The target is a DUF1667 domain-containing protein from Chloroflexota, or possibly one domain of it, and the binder is an 83-residue minibinder.

Target: MNTTLICIVCPVSCPCDVEWTQEDGVIKVENNQCKLAFEYVEGELFDPRRMLTTSVPVDGGNWPLVSVKTHVPIPKDQMLEAMKAIEGIRAEAPIKVGDVIVPDLLGTGSDLVATRNVTTV

Starting binder: MRYYIEEQPDQLFIMILEDGKELLLTASIKKGNPEIALYWKEPLKYAKEVTLEEALQIAKEDYGLPEDFTPENLFNYAKSPLQ

Co-folded model of the target and the binder:
Amino acid sequence: MNTTLICIVCPVSCPCDVEWTQEDGVIKVENNQCKLAFEYVEGELFDPRRMLTTSVPVDGGNWPLVSVKTHVPIPKDQMLEAMKAIEGIRAEAPIKVGDVIVPDLLGTGSDLVATRNVTTV
Amino acid sequence: MRYYIEEQPDQLFIMILEDGKELLLTASIKKGNPEIALYWKEPLKYAKEVTLEEALQIAKEDYGLPEDFTPENLFNYAKSPLQ
């Protein structure tokens, strides 16, 4: 089977031409500029996952929002459910980078963690 | 379509509001690398409305996005959580 996938690993955004089968997996990748594209394409075909990055409102902070992300990628088909699970959550200052805002988001095994500091007002 | 940015010390958020939608398509640019982000509309009250050209120029000048990064590249990243 032949598929073209845009690699989103880096800003180059290589349009990778992929030969693959269900039995053998990824056979060949062309037009990629690095080996990271091969791993990306394999995951995209058989187990697509995404980092979820968003922000959460903060109570008592020097800034009204804290940026957050999943600490590992989660299944792509759970992205909208994850956004709904995050809706209405508020964090409380102080917040430090790496703080767990939501443990084990949707049972995925990924925590939602802060990516910036927010100090108290 | 309307476009918004929120600048933070180490990253830029480019938020895209499609007409009639509640969920924002977002790319987060950190050290020249776009990352996927999704937002509800609440952050827009803290964001600055810009043109697409302005958003990309700021990302390239101040956040390290490559000069040859295109609007199509941006949409590919921003839509990737949903496609």

The site centers on the target strand carrying T53 and S55, with surrounding strand, loop and helix surfaces. The structures and binding effects here, however plausible, are computed rather than measured. Each mutant makes one swap in the baseline, the best binder so far.

## Mutant 1: P43→F

P43 sits in the binder's first helix. Its contacts are unknown, since the starting complex cannot be modelled reliably. P43→F would impair recognition of the target. True?

Prediction: Not true; recognition is expected to improve greatly, and this becomes the baseline. F43 rests against target P57 and L65. The ring probably covers this hydrophobic patch, and removing proline may also help the helix.

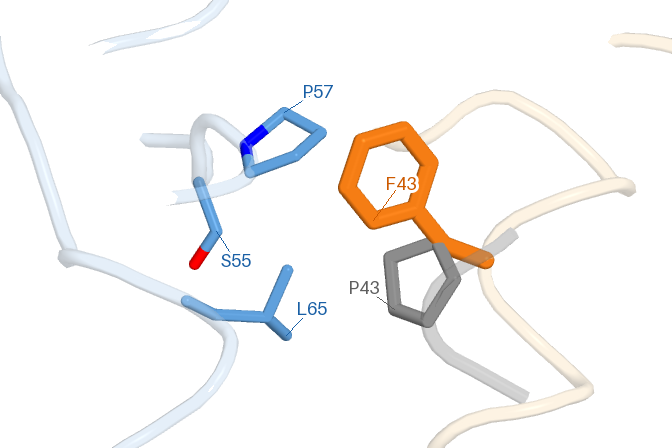
P43→F beside target S55, P57 and L65, with the old side chain gray, the new one orange and target residues blue. Dashes in these pictures mark polar contacts in a single prediction; the discussion ignores those that don't recur across predictions.

## Mutant 2: A37→N

A37, in the binder's fourth strand, lies against target T53. Does A37→N leave binding unchanged?

Prediction: No, computed binding goes down, so alanine stays. N37 still meets T53, but binder F13 loses its contact there and binder I36 loses its backbone pairing. The larger side chain may push the strands apart.

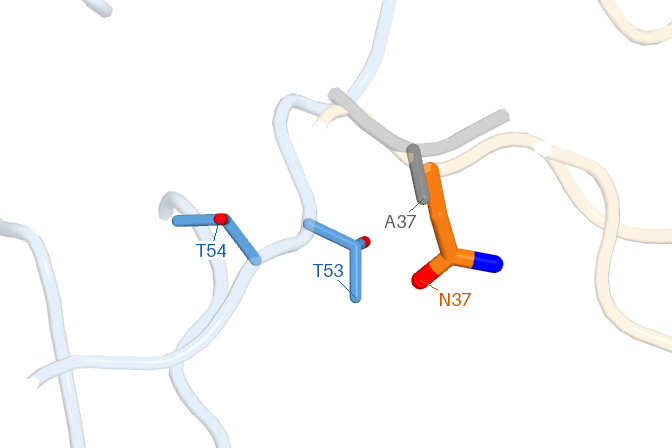
A37→N beside target T53 and T54.

## Mutant 3: I36→K

Neighboring I36 touches target R50 and forms backbone hydrogen bonds with target T53. Assume I36→K is introduced. Is binding predicted to drop?

Prediction: Yes, it drops, and the baseline stands. K36 only grazes target M51 and T53, and the binder's tail loses contacts with target R50 and M79. A positive charge may be unwelcome near R50.

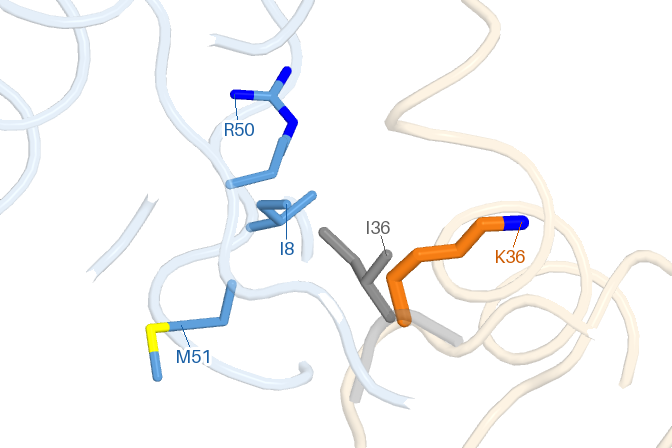
I36→K beside target I8, R50 and M51.

## Mutant 4: E6→F

E6, in the binder's first strand, brushes target W63 and L65. E6→F would impair recognition. True?

Prediction: Not true; modelled recognition stays about steady, and E6 remains. The ring only skims L65, while binder F43 and Y46 lose contact with target P57 and P64, respectively.

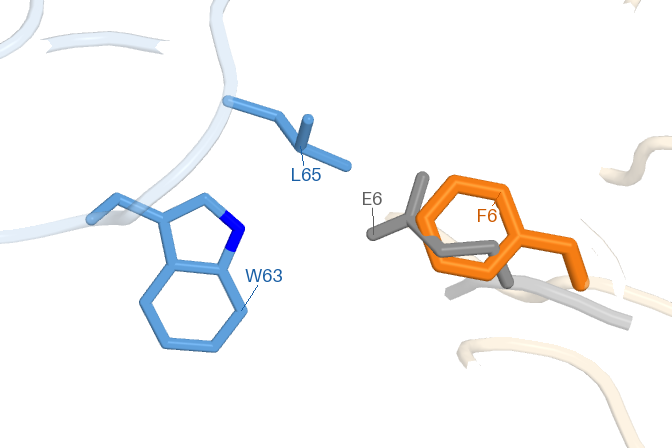
E6→F beside target W63 and L65.

## Mutant 5: F43→E

The binder's helical F43 covers target P57 and L65. Does F43→E leave binding unchanged?

Prediction: No, expected binding falls, so F43 stays. Glutamate keeps L65 and hydrogen-bonds to target S55, but the P57 contact goes, as does binder I36's backbone pairing with target T53. A charge seems a poor substitute for hydrophobic cover.

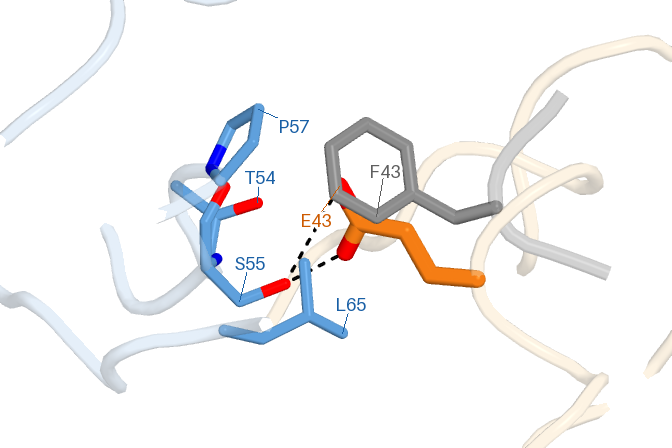
F43→E beside target T54, S55, P57 and L65.

## Mutant 6: Q83→N

The binder's terminal Q83 hydrogen-bonds through its backbone to target K76. With Q83→N, is binding predicted to drop?

Prediction: No, it stays roughly level, and Q83 is retained. The N83 backbone bonds to both target K76 and R50, so the side chain probably matters little.

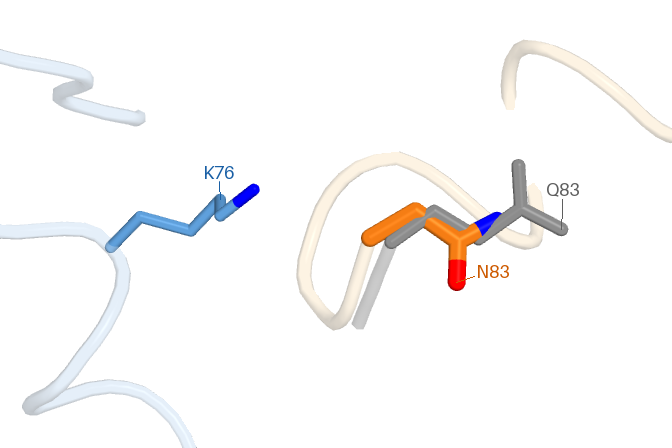
Q83→N beside target K76.

## Mutant 7: Y39→R

Y39, in the binder's fourth strand, lies on target T54 and S55 and hydrogen-bonds to S55. Y39→R would impair recognition. True?

Prediction: Not true; computed recognition hardly moves, and Y39 stays. Arginine loses the packing but keeps the bond. New hydrogen bonds from binder E6 and Q8 to target W63 and R116 may compensate.

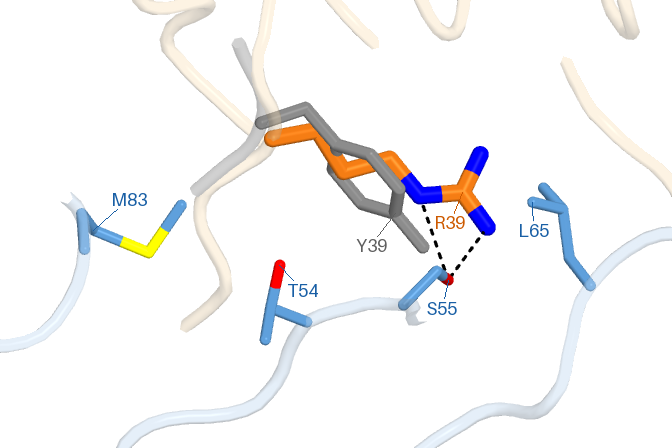
Y39→R beside target T54, S55, L65 and M83.

## Mutant 8: F43→D

Back in the first helix, binder F43 contacts target P57 and L65. Does F43→D leave binding unchanged?

Prediction: No, modelled binding weakens, and F43 is kept. Aspartate scarcely reaches target S55 and L65. Like glutamate, it is probably too polar for this patch.

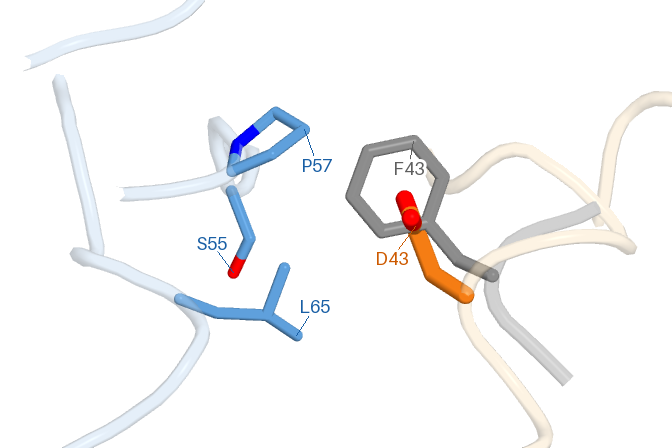
F43→D beside target S55, P57 and L65.

## Mutant 9: Y77→W

Y77, in the binder's third helix, hydrogen-bonds to the backbone of target C10. Suppose Y77→W is made. Is binding predicted to drop?

Prediction: No, it stays about level, so Y77 remains. Tryptophan lies along target I8, V9 and C10 and bonds to target S13, apparently an even trade.

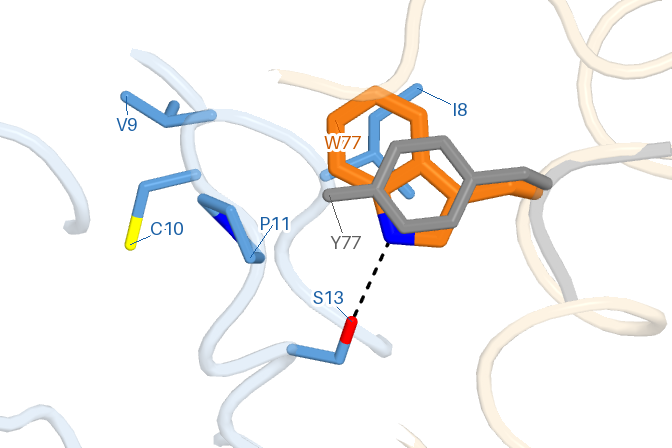
Y77→W beside target I8, V9, C10, P11 and S13.

## Mutant 10: E7→Y

E7, in the binder's first strand, makes only glancing contact with target W63. E7→Y would impair recognition. True?

Prediction: Not true; expected recognition is much the same, and the baseline holds. Tyrosine also just grazes W63, suggesting a peripheral position.

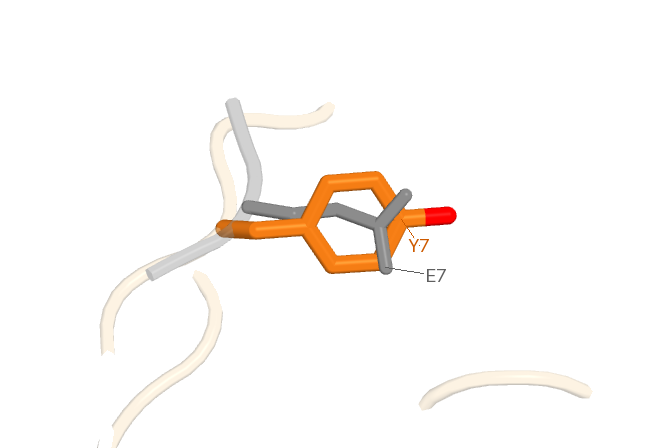
E7→Y, with no target residue near enough to draw.

## Mutant 11: Q83→Y

At the binder's tip, Q83 offers its backbone to target K76. Does Q83→Y leave binding unchanged?

Prediction: Yes, computed binding is essentially unchanged, and Q83 stays. The hydrogen bond survives, again apparently indifferent to the side chain.

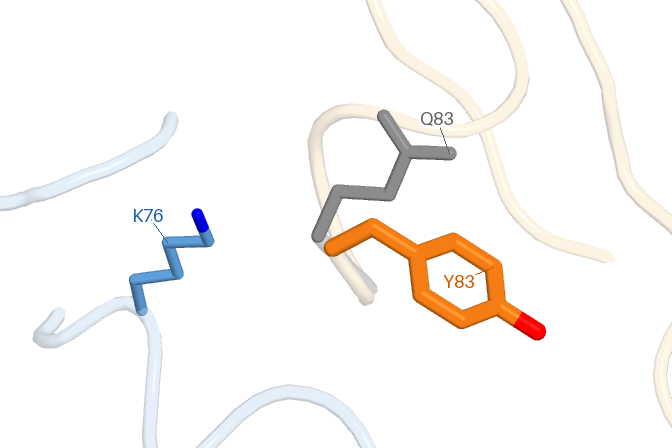
Q83→Y beside target K76.

## Mutant 12: I36→P

Binder I36 leans on target R50 and pairs its strand backbone with target T53. Assume I36→P is introduced. Is binding predicted to drop?

Prediction: No, it is predicted to rise sharply, giving a new baseline. P36 nestles against target I8 and binder E35 gains a hydrogen bond to T53, though binder L38 leaves target L52. Proline and lysine both give up the backbone bonds, so the difference may lie in a compact, uncharged ring fitting against I8.

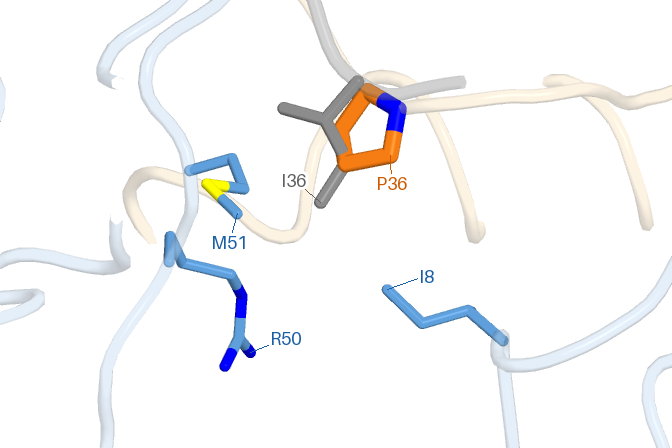
I36→P beside target I8, R50 and M51.

## Mutant 13: Y39→E

Along that strand, binder Y39 touches target T54 and both touches and hydrogen-bonds to target S55. Y39→E would impair recognition. True?

Prediction: Not true; modelled recognition holds about steady, and Y39 is retained. Glutamate keeps T54 and bonds to S55's side chain and backbone, while contacts elsewhere come and go. Bonding to S55 may be what counts here.

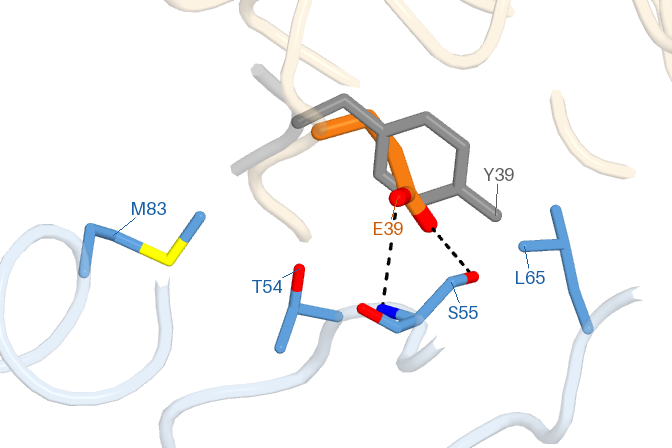
Y39→E beside target T54, S55, L65 and M83.

## Mutant 14: A37→T

The methyl group of binder A37 sits by target T53. Does A37→T leave binding unchanged?

Prediction: No, expected binding declines, so A37 stays. Threonine still touches T53 and binder Q8 gains target W63, but contacts with target S55, L65 and S67 are lost elsewhere. As with asparagine, space appears tight.

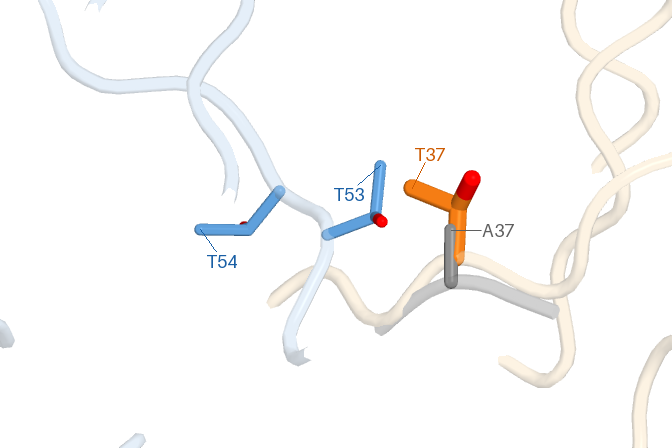
A37→T beside target T53 and T54.

## Mutant 15: K30→Q

K30, in the binder's third strand, hardly reaches target T115. With K30→Q, is binding predicted to drop?

Prediction: No, it stays about level, and K30 remains. Glutamine makes no lasting target contact, so there was probably little to lose.

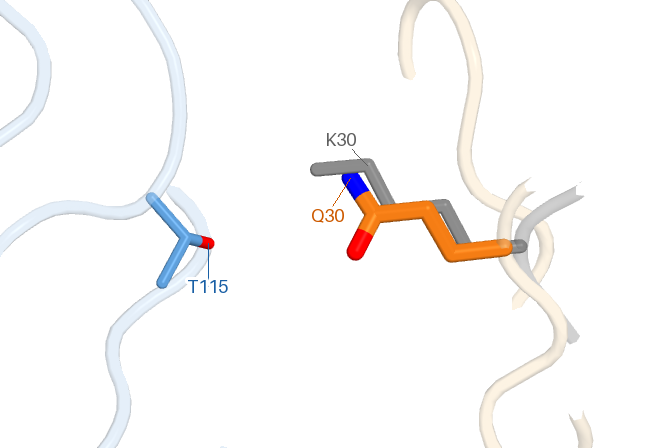
K30→Q beside target T115.

## Mutant 16: P9→E

P9, in a binder loop, rests on target W63 and R116. P9→E would impair recognition. True?

Prediction: Not true; computed recognition improves, and E9 joins the baseline. It keeps the R116 contact and adds a salt bridge to it, while binder Q8 settles against target W63, L65 and S67. Pairing opposite charges likely helps.

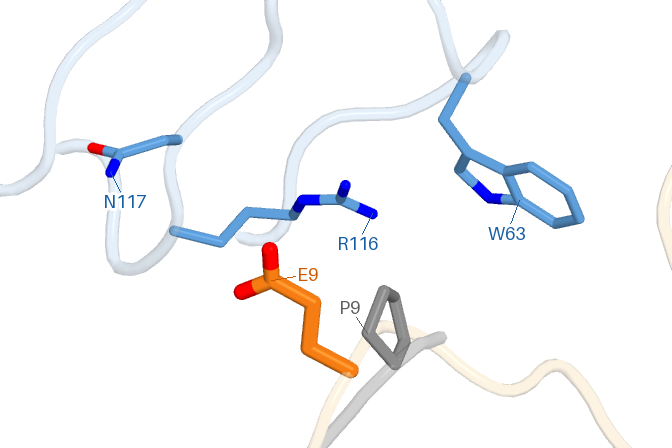
P9→E beside target W63, R116 and N117.

## Mutant 17: E9→W

Binder E9 now forms a salt bridge with target R116. Does E9→W leave binding unchanged?

Prediction: No, modelled binding goes down, so E9 stays. Tryptophan touches R116 but cannot pair with its charge, and binder E6 and Q8 lose contacts with target W63. Gains elsewhere apparently fall short.

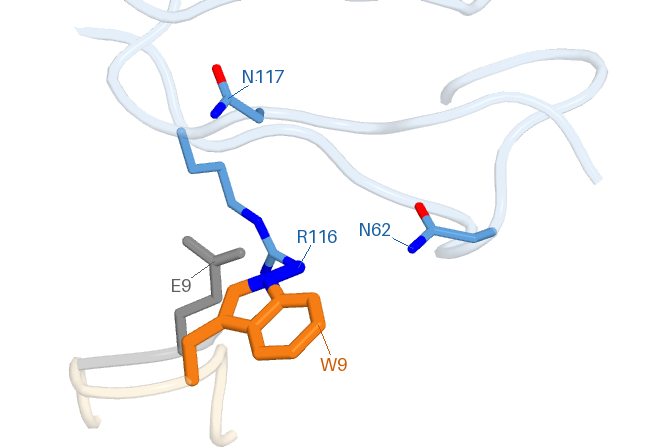
E9→W beside target N62, R116 and N117.

## Mutant 18: S80→N

S80, in the binder's third helix, hydrogen-bonds to target R50 and, through its backbone, target K76. Suppose S80→N is made. Is binding predicted to drop?

Prediction: No, it stays roughly level, and S80 is kept. Asparagine engages R50 more fully and reaches target I8, perhaps offset by losing K76 and binder P81's contact with target M79.

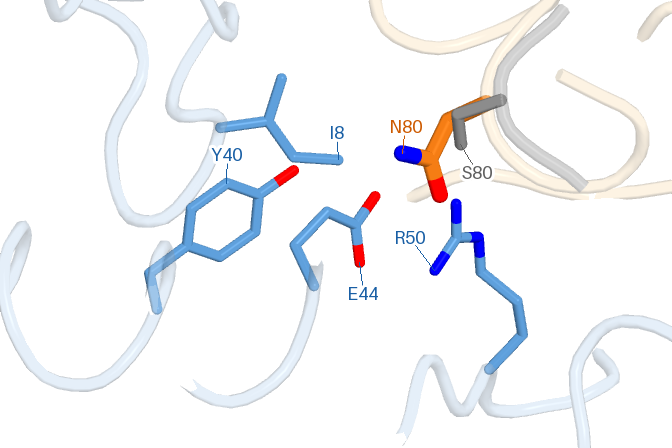
S80→N beside target I8, Y40, E44 and R50.

## Mutant 19: Q11→S

Q11, in the binder's second strand, lightly brushes target T53, S67 and T115. Q11→S would impair recognition. True?

Prediction: Not true; expected recognition is about steady, and the baseline stands. Serine has no persistent target contact, suggesting those light touches add little.

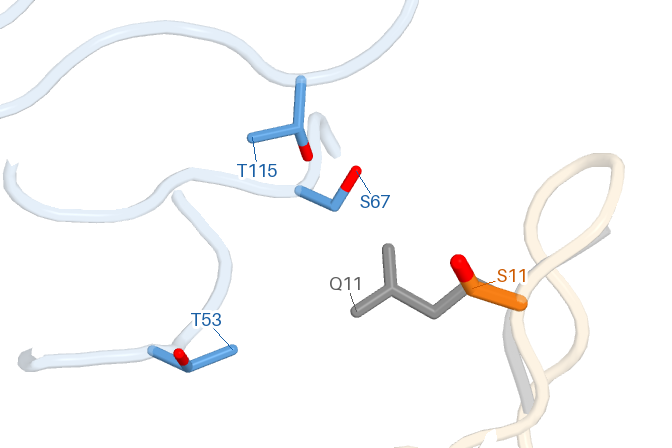
Q11→S beside target T53, S67 and T115.

## What this target wants

The best design overall carries P9→E/I36→P/P43→F and is predicted to bind far better than the start.

Final binder: MRYYIEEQEDQLFIMILEDGKELLLTASIKKGNPEPALYWKEFLKYAKEVTLEEALQIAKEDYGLPEDFTPENLFNYAKSPLQ

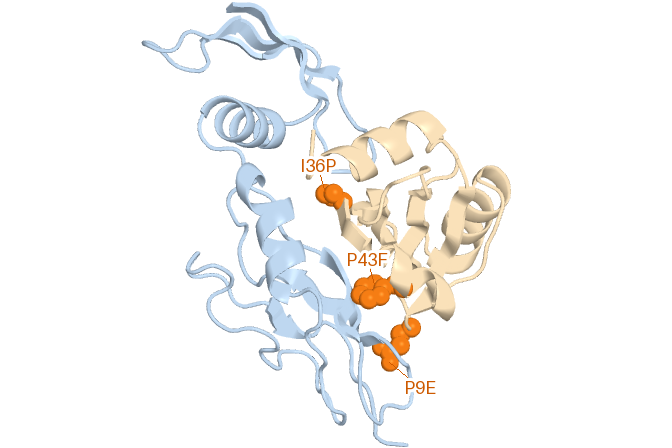
The final complex, with the target pale blue, the binder pale orange and the side chains of P9→E/I36→P/P43→F as orange spheres.

The predictions favor a binder with a hydrophobic ring at 43 over target P57 and L65, proline at 36 against target I8, and a negative charge at 9 facing target R116. At the center, they favor a small alanine at 37, beside binder L38's backbone pairing with target T53. Binder position 39 accepts varied side chains, and all those tried hydrogen-bond to target S55. Binder Q8, F13 and W40 also line the modelled interface, though no swap tests them.

The predictions argue against acidic residues at binder position 43, lysine at 36, larger side chains at 37, and trading the charge at 9 for tryptophan. The swaps tried at 6, 7, 11, 30, 77, 80 and 83 make little predicted difference, even when they add contacts.